The target is a VapC family toxin from a type II toxin-antitoxin system of Brevundimonas.

Target sequence: MVNAYLDASVLYSVLIADTHSERVGAWLVDGPTVTFSLWTLTETSSALSHAQRTGRITAGERRGAEIEMDRLLDPTRPDAVIGPEDFLEARRLLERHTTLRAPDALHLAIAEREGWALATLDRGLAAAAEQQGVTLALP

Starting nanobody, numbered sequentially along the chain: QVQLVESGGGLVQAGGSLRLSCAASGFRGIGYTMAWYRQAPGKEREWVAAIHSLGGYAKYADSVKGRFTISRDNAKNTVYLQMNSLKPEDTAVYYCYVKRRGEYWGQGTQVTVSA

Folding the sequences together gives this model.
Amino acid sequence: MVNAYLDASVLYSVLIADTHSERVGAWLVDGPTVTFSLWTLTETSSALSHAQRTGRITAGERRGAEIEMDRLLDPTRPDAVIGPEDFLEARRLLERHTTLRAPDALHLAIAEREGWALATLDRGLAAAAEQQGVTLALP
Amino acid sequence: QVQLVESGGGLVQAGGSLRLSCAASGFRGIGYTMAWYRQAPGKEREWVAAIHSLGGYAKYADSVKGRFTISRDNAKNTVYLQMNSLKPEDTAVYYCYVKRRGEYWGQGTQVTVSA
């Protein structure tokens, strides 16, 4: 059984229908054990804000997605507790992978520390993960 | 602690329908797979259908496609199995299954389909 850490790109596609949603849904049903951190939830809320601001979703759709996210991924019981060393490692990853964004570096640091596979739709994060020897979960 | 409460089993004539329910409790907000398995007398337990709480995508065994429908009510943490066009070959104990960090099984509910 693979422990698959979710980044925001995957969780967003679960909550808001987009071109990746069927692929992500099929993958989830095939039975990976999914894991998350509070950063997964925080960055997903940021993505929902962006979608709302740009008119891709309504305020009602945004509110529904937030409720469903909390129902599905209990924010009081994350699988990873983030600590200062995760931020320090994220900085090291950003030095090594100059195209990596700070939110993605934190996801990668968490997955690396936990020894989890990383589930992401972001190609830049996926490439950095492979260079770090972190297994990619999402096909 | 996860508890799975199954209901809806019974005796039905071939061509009939039944709806199974499985209510899960003890979960809080973690994505998990819910599934139905069945075990006929003298056979190994076999997978029937699955659905994930994240996204609601459903997958079926070939033997039940087009006849069975799995669905989920996330607000109630309940999974359903609508079984239509039942055949004697569908006679089995049906088990609710949840995968979340570990595997959890219900007690099973008997479905008997008479000719």
């Amino acid at each position: 059984m693979v422990n698959a850490y979710l980044d925001a790109s995957v969780l967003y596609s679960v909550l808001i229908a987009d071109t990746h949603s069927e692929r992500v849904g099929a993958w989830l049903v095939d039975g990976p054990t999914v894991t998350f951190s509070l950063w997964t939830l925080t960055e997903t809320s940021s993505a929902l804000s962006h979608a709302q601001r740009t008119g891709r979703i309504t305020a009602g759709e945004r509110r529904g997605a937030e409720i469903e996210m909390d129902r599905l991924l209990d924010p009081t019981r994350p699988d990873a507790v983030i600590g200062p060393e995760d931020f320090l490692e994220a900085r090291r990853l950003l030095e090594r992978h100059t195209t990596l964004r700070a939110p993605d570096a934190l996801h990668l640091a968490i997955a690396e520390r936990e020894g989890w596979a990383l589930a992401t739709l972001d190609r830049g994060l996926a490439a950095a993960a492979e260079q770090q020897g972190v297994t990619l979960a999402l096909p | 602690q996860v508890q799975l409460v199954e209901s809806g089993g019974g005796l039905v004539q071939a061509g009939g329908s039944l709806r199974l329910s499985c209510a899960a409790s003890g979960f809080r907000g973690i994505g998990y797979t819910m599934a139905w398995y069945r075990q006929a007398p003298g056979k190994e337990r076999e997978w029937v259908a699955a659905i994930h709480s994240l996204g609601g995508y459903a997958k079926y065994a070939d033997s039940v496609k087009g006849r069975f429908t799995i669905s989920r009510d996330n607000a109630k943490n309940t999974v359903y199995l609508q079984m239509n066009s039942l055949k004697p070959e569908d006679t089995a104990v049906y088990y609710c299954y949840v995968k979340r960090r570990g595997e959890y099984w219900g007690q099973g509910t008997q479905v008997t389909v008479s000719a």

Every structure and binding outcome described here was computed, not measured.

Round 1 changed the binder's tyrosine 57 to glutamate. This CDR2 tyrosine lay against the target's Gly25, Ala26 and Val29. With glutamate installed, the nanobody was predicted to be a far inferior binder. It could not be placed reliably on the target, probably because a charged side chain made a poor cover for this nonpolar stretch of helix.

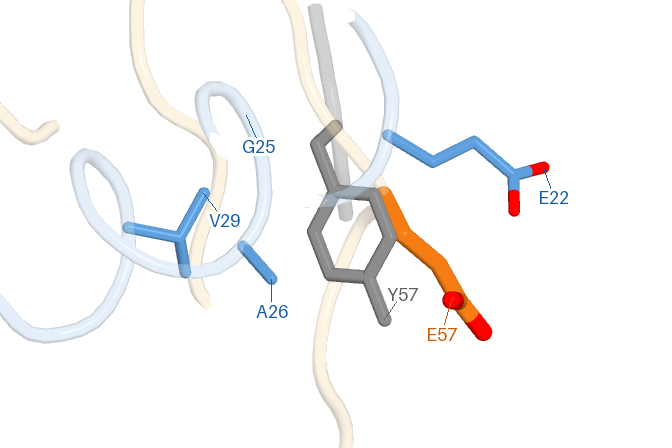
Tyrosine 57 to glutamate, laid onto the earlier pose near target Glu22, Gly25, Ala26 and Val29, with the old side chain gray, the new one orange and target residues blue. Each close-up shows one of several predicted models, with close polar atoms joined by dashes; the text follows the consensus of the predictions, so the two can differ.

Round 2 changed leucine 54 to alanine in CDR2, where the leucine nestled among the target's Val14, Leu28 and Leu72. Adding this change was expected to weaken binding. No dependable pose emerged, and alanine was probably too short to fill the hydrophobic patch.

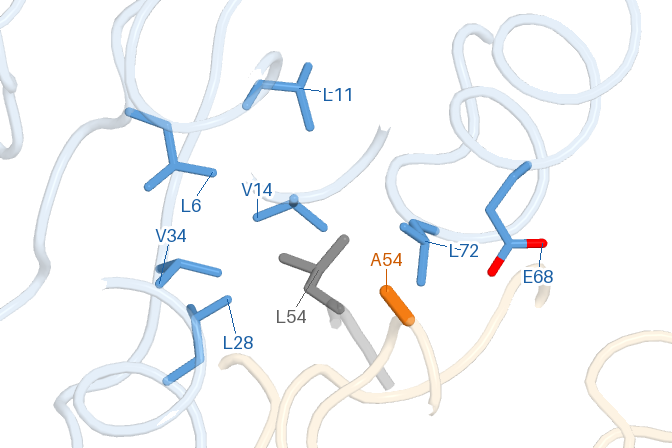
Leucine 54 to alanine, with target Val14, Leu28 and Leu72.

Round 3 changed glycine 55 to leucine. The glycine, also in CDR2, only grazed the target's Val14. The predicted effect on binding was strongly negative. The binder's position became uncertain, which suggested little room for a bulky side chain here.

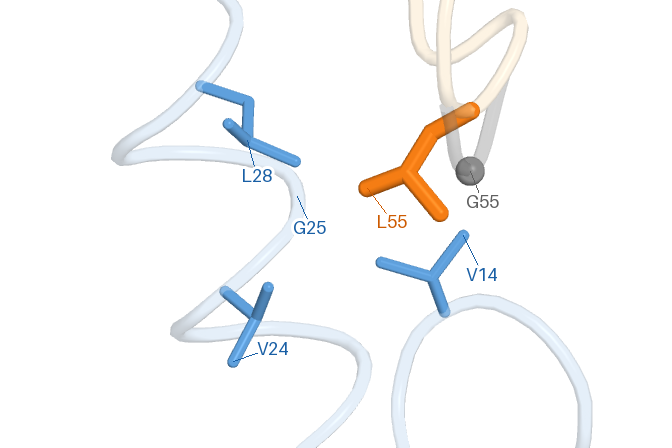
Glycine 55 to leucine, with target Val14, Gly25 and Leu28.

Round 4 changed lysine 59 to leucine and lysine 99 to tyrosine. Lys59 in CDR2 touched the target's Val29 and formed a salt bridge with its Asp30, while Lys99 in CDR3 rested on its Met1. With both installed, the modelled binder was far inferior. There was no trustworthy pose, and the blame could not be divided.

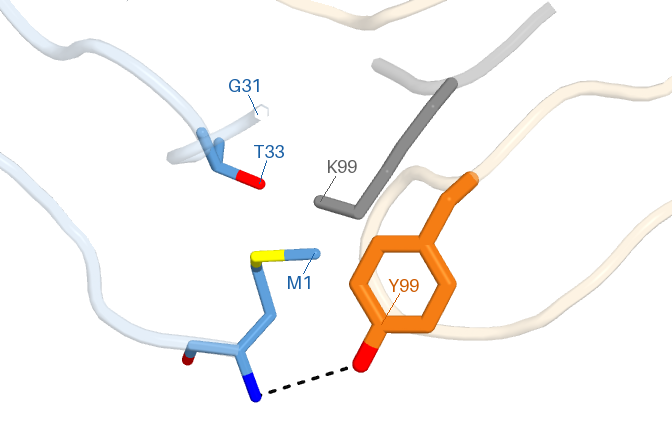
Lysine 99 to tyrosine, with target Met1, Gly31 and Thr33.

Round 5 changed histidine 52 to asparagine and alanine 58 to threonine, both in CDR2. His52 leaned on the target's Leu28 and Val29, and Ala58 had no lasting contact. Adding the pair was predicted to weaken binding. The pose was unresolved. A small polar amide may have suited those greasy neighbours poorly, though the threonine could also have contributed.

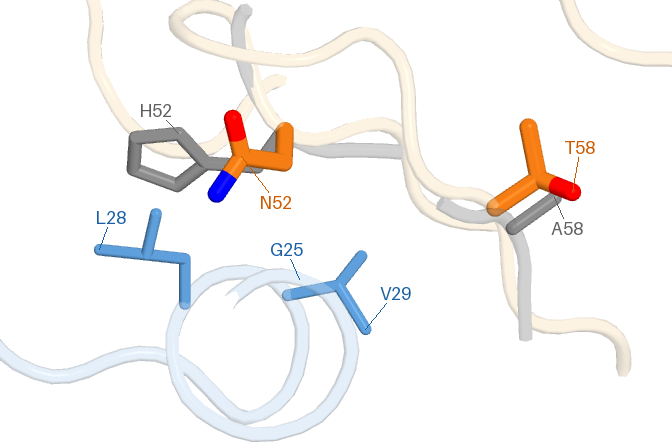
Histidine 52 to asparagine and alanine 58 to threonine, with target Gly25, Leu28 and Val29.

Round 6 changed tyrosine 57 to serine, removing the ring that covered the target's Gly25, Ala26 and Val29. The computed effect on binding was negative, and no reliable pose formed. Since neutral serine also fell short, the ring's broad surface seemed to matter, with glutamate's charge perhaps an extra penalty.

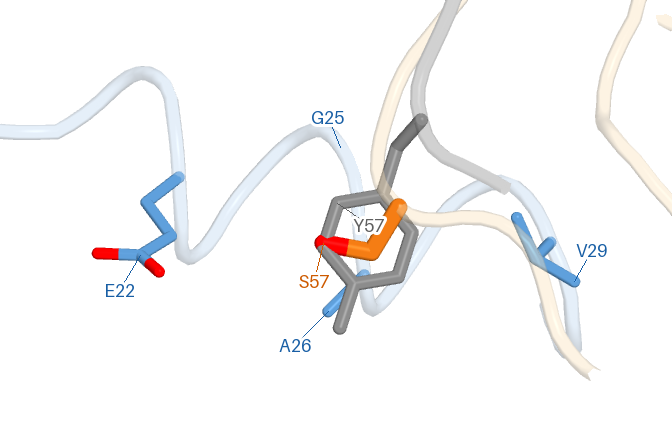
Tyrosine 57 to serine, with target Gly25, Ala26 and Val29.

Round 7 changed serine 53 to alanine and glycine 55 to alanine. These CDR2 residues brushed the target's Leu72 and Val14, respectively. With both installed, the nanobody was predicted to be a roughly equivalent binder, so the baseline stayed. The light contacts persisted, Ala55 also skimmed the target's Gly25 and Leu28, and the binder's Lys99 left Met1. A methyl group apparently fitted where leucine had not.

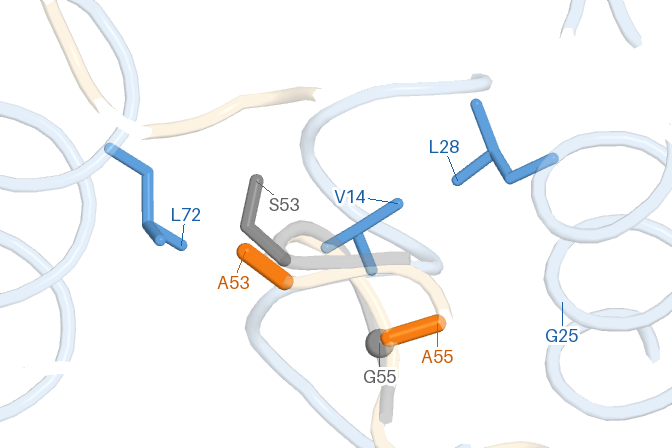
Serine 53 to alanine and glycine 55 to alanine, with target Val14, Gly25, Leu28 and Leu72.

Round 8 changed isoleucine 30 to glycine and histidine 52 to asparagine. Ile30 in CDR1 made a backbone-to-backbone hydrogen bond with the target's Leu72, and His52 met its Leu28 and Val29. Adding the two was expected to weaken binding. No convincing pose was found, and this round alone could not separate their effects.

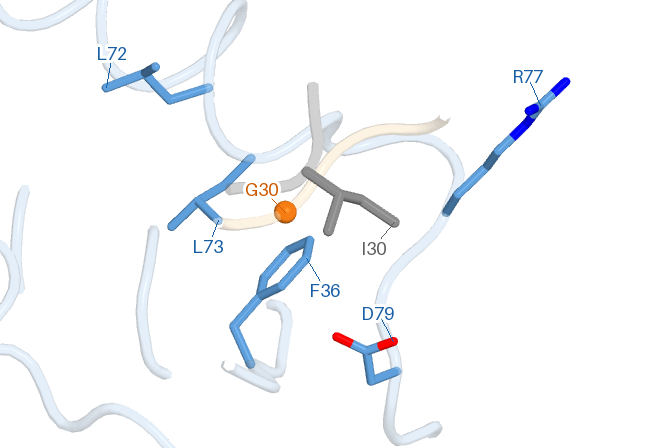
Isoleucine 30 to glycine, with target Phe36, Leu72 and Leu73.

Round 9 changed glycine 55 to arginine, at the light contact with the target's Val14. The predicted effect on binding was negative. The placement was again uncertain, consistent with a position that accepted only small residues.

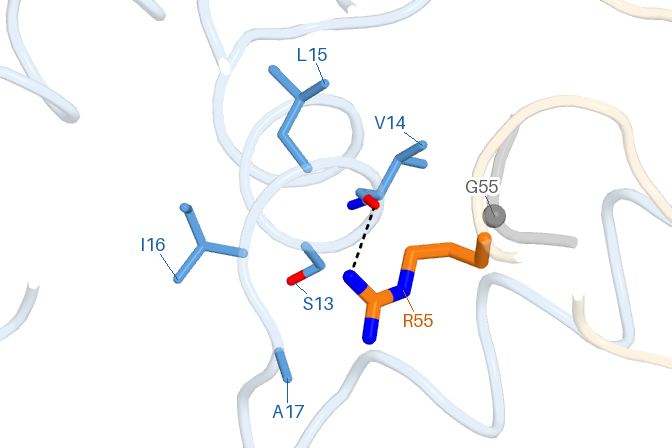
Glycine 55 to arginine, with target Ser13, Val14 and Leu15.

Round 10 changed threonine 33 to histidine in CDR1, where the threonine lightly touched the target's Leu28, Val29 and Gly31. With histidine installed, the modelled binder was about equivalent and was not kept. His33 hydrogen-bonded to the backbone of the target's Val29 and lay against its Gly31, but the binder's His52 lost Val29. Gain and loss may have cancelled.

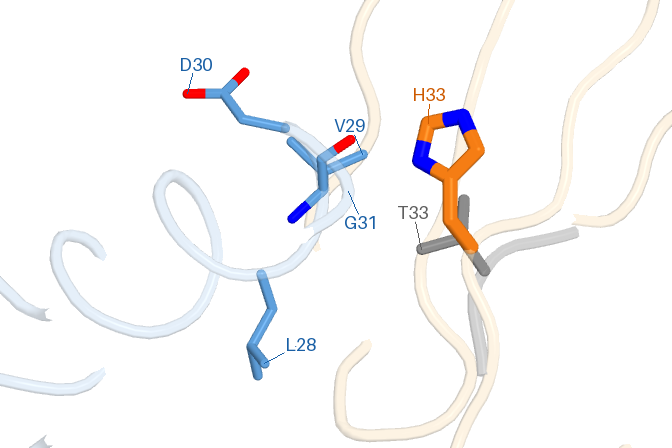
Threonine 33 to histidine, with target Leu28, Val29 and Gly31.

Round 11 changed leucine 54 to valine and arginine 101 to glutamate. Leu54 sat among the target's Val14, Leu28 and Leu72, and Arg101 in CDR3 paired with its Asp79. Adding both was predicted to weaken binding. With no firm pose, either a shorter hydrophobe or repulsion from Asp79 could have been responsible.

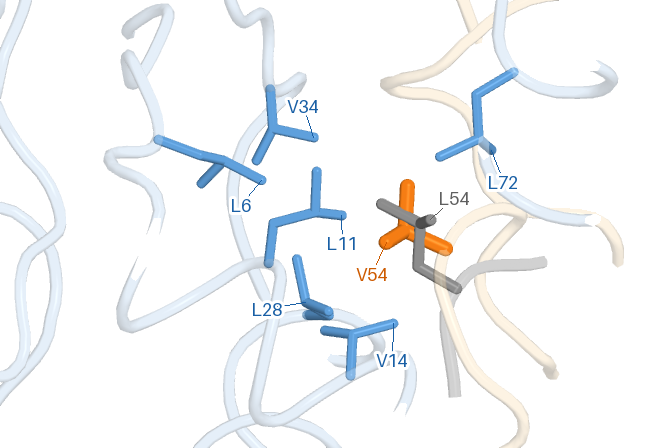
Leucine 54 to valine, with target Val14, Leu28 and Leu72.

Round 12 changed isoleucine 30 to glycine alone, at the backbone hydrogen bond to the target's Leu72. The predicted effect on binding was strongly positive, and this became the baseline. Gly30 kept the bond, the binder's Gly31 lost its own bond to Leu72, and Tyr57 reached the target's Glu22. These contacts hardly explained so large a gain, though glycine may have let the loop settle more comfortably. The result pointed to Asn52 as the liability in round 8.

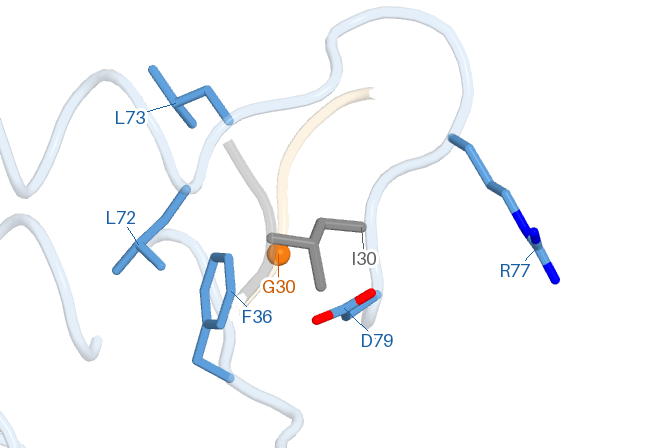
Isoleucine 30 to glycine, with target Phe36, Leu72 and Leu73.

Round 13 changed threonine 33 to valine and histidine 52 to leucine. Both old residues bordered the target's Leu28 and Val29, the threonine only loosely. With these installed, the nanobody was predicted to be a superior binder, and both were carried forward. Val33 and the binder's Ala50 pressed against Val29, Leu52 met Leu28, and the binder's Tyr32 engaged the target's Val34. Better nonpolar matching probably outweighed the losses, which included Gly30's backbone bond and the hydrogen bond from framework Asn74 to the target's Glu68.

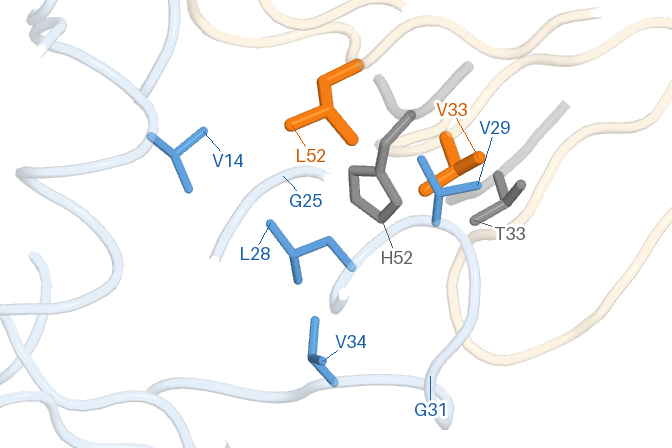
Threonine 33 to valine and histidine 52 to leucine, with target Leu28, Val29 and Val34.

Round 14 changed glycine 31 to isoleucine and leucine 54 to isoleucine. The CDR1 glycine had no stable contact by then, while Leu54 touched the target's Val14, Leu15, Glu68 and Leu72. Adding the pair was expected to tighten binding, and it entered the baseline. Ile31 tucked against the target's Val34, Phe36 and Leu72, and Ile54 kept the leucine's partners except Val14. Gly30 regained its backbone bond and Leu52 reached Val29, although the binder's Tyr32 and Arg28 lost contacts. Extra hydrophobic burial was a plausible cause, but neither change was tested alone.

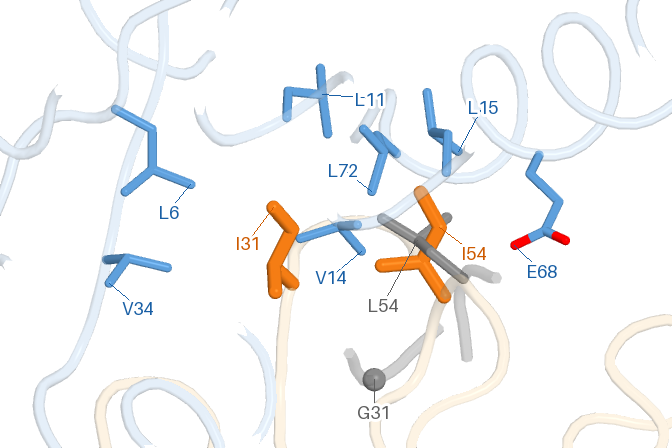
Glycine 31 to isoleucine and leucine 54 to isoleucine, with target Leu15, Val34, Glu68 and Leu72.

Round 15 changed isoleucine 54 to aspartate and arginine 101 to lysine. Ile54 lay against the target's Leu15, Glu68 and Leu72, and Arg101 bridged to its Asp79 near the like-charged Arg77. The computed effect on binding was strongly negative. Lys101 kept the bridge, but Asp54 put a negative charge beside Glu68, which lost its salt bridge to the binder's Arg72. That made aspartate the likelier culprit.

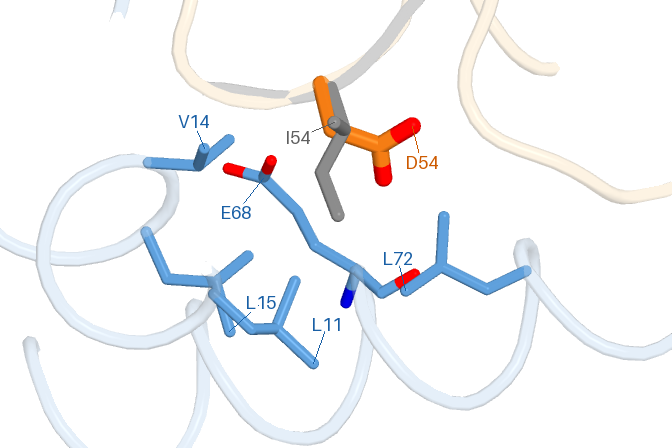
Isoleucine 54 to aspartate, with target Leu15, Glu68 and Leu72.

Round 16 changed glycine 30 to asparagine and leucine 52 to aspartate. Gly30 bonded to the backbone of the target's Leu72, and Leu52 covered its Leu28 and Val29. With both installed, the modelled binder was far inferior. Asn30 traded the backbone bond for the target's Phe36 and Asp79, Asp52 retained only Leu28, and the binder's Gly55 and Arg72 released Glu68. A displaced loop and a charge against nonpolar surface may both have hurt.

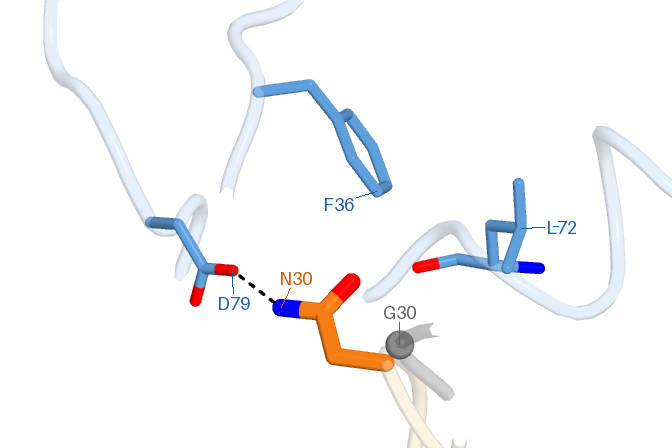
Glycine 30 to asparagine, with target Phe36, Leu72 and Asp79.

Round 17 changed lysine 59 to isoleucine and arginine 101 to serine. Lys59 by now only grazed the target's Val29 and Asp30, while Arg101 paired with its Asp79 close to Arg77. Adding these was predicted to leave binding about the same, so the baseline stayed. Ile59 brushed Val29, and Ser101 skimmed the target's Thr33. The lost salt bridge seemed dispensable, perhaps because nearby repulsion had offset it.

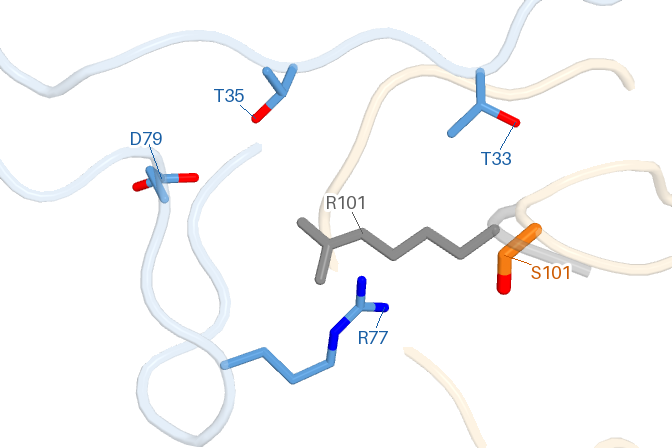
Arginine 101 to serine, with target Thr33, Arg77 and Asp79.

Round 18 changed leucine 52 to asparagine and isoleucine 54 to leucine. Leu52 contacted the target's Leu28 and Val29, and Ile54 its Leu15, Glu68 and Leu72. The predicted effect on binding was negative. Asn52 lost Val29, Leu54 shifted to Val14 and Leu72, and the binder's Gly55 and Arg72 again released Glu68. Asparagine's earlier showing made it a suspect, though the leucine may have shared the blame.

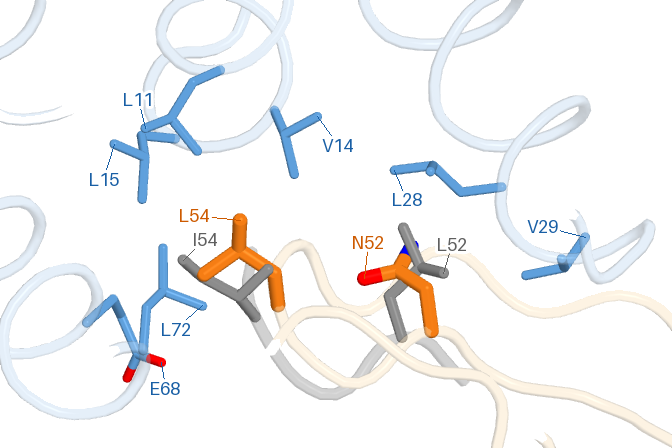
Leucine 52 to asparagine and isoleucine 54 to leucine, with target Val14, Leu28, Val29, Glu68 and Leu72.

The best design overall came from round 14 and carried Gly30, Ile31, Val33, Leu52 and Ile54. It had a confidently modelled interface and was predicted to bind far better than the start.

Final sequence: QVQLVESGGGLVQAGGSLRLSCAASGFRGGIYVMAWYRQAPGKEREWVAAILSIGGYAKYADSVKGRFTISRDNAKNTVYLQMNSLKPEDTAVYYCYVKRRGEYWGQGTQVTVSA

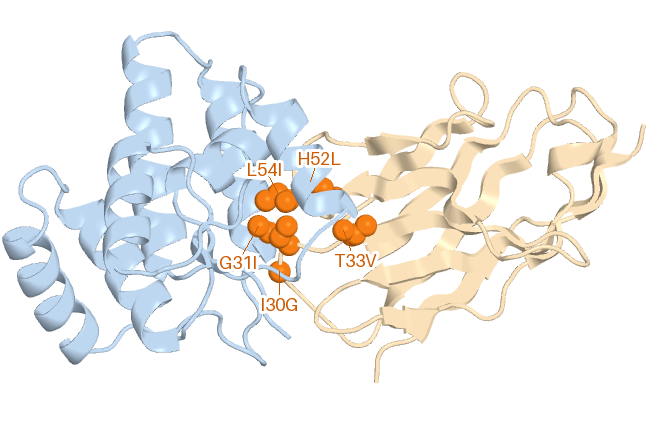
The final complex, with the target pale blue, the binder pale orange and the changed side chains as orange spheres.

The predictions favored a largely hydrophobic interface carried by CDR1 and CDR2. In CDR1, they preferred glycine at 30, with its backbone bonded to the target's Leu72. The best design also set Ile31 against the target's Val34, Phe36 and Leu72, and Val33 against its Val29. In CDR2, they favored leucine at 52 over the target's Leu28 and Val29, a full-sized aliphatic residue at 54 beside its Leu15 and Leu72, a tiny residue at 55, and tyrosine at 57 along its helix from Glu22 to Val29.

Polar contacts completed the modelled site, notably from the binder's Gly55 backbone and Arg72 to the target's Glu68, while the charges at binder positions 59 and 101 looked optional in the best design. The predictions argued against asparagine or aspartate at 52, short or acidic residues at 54, bulk at 55, and loss of the ring at 57.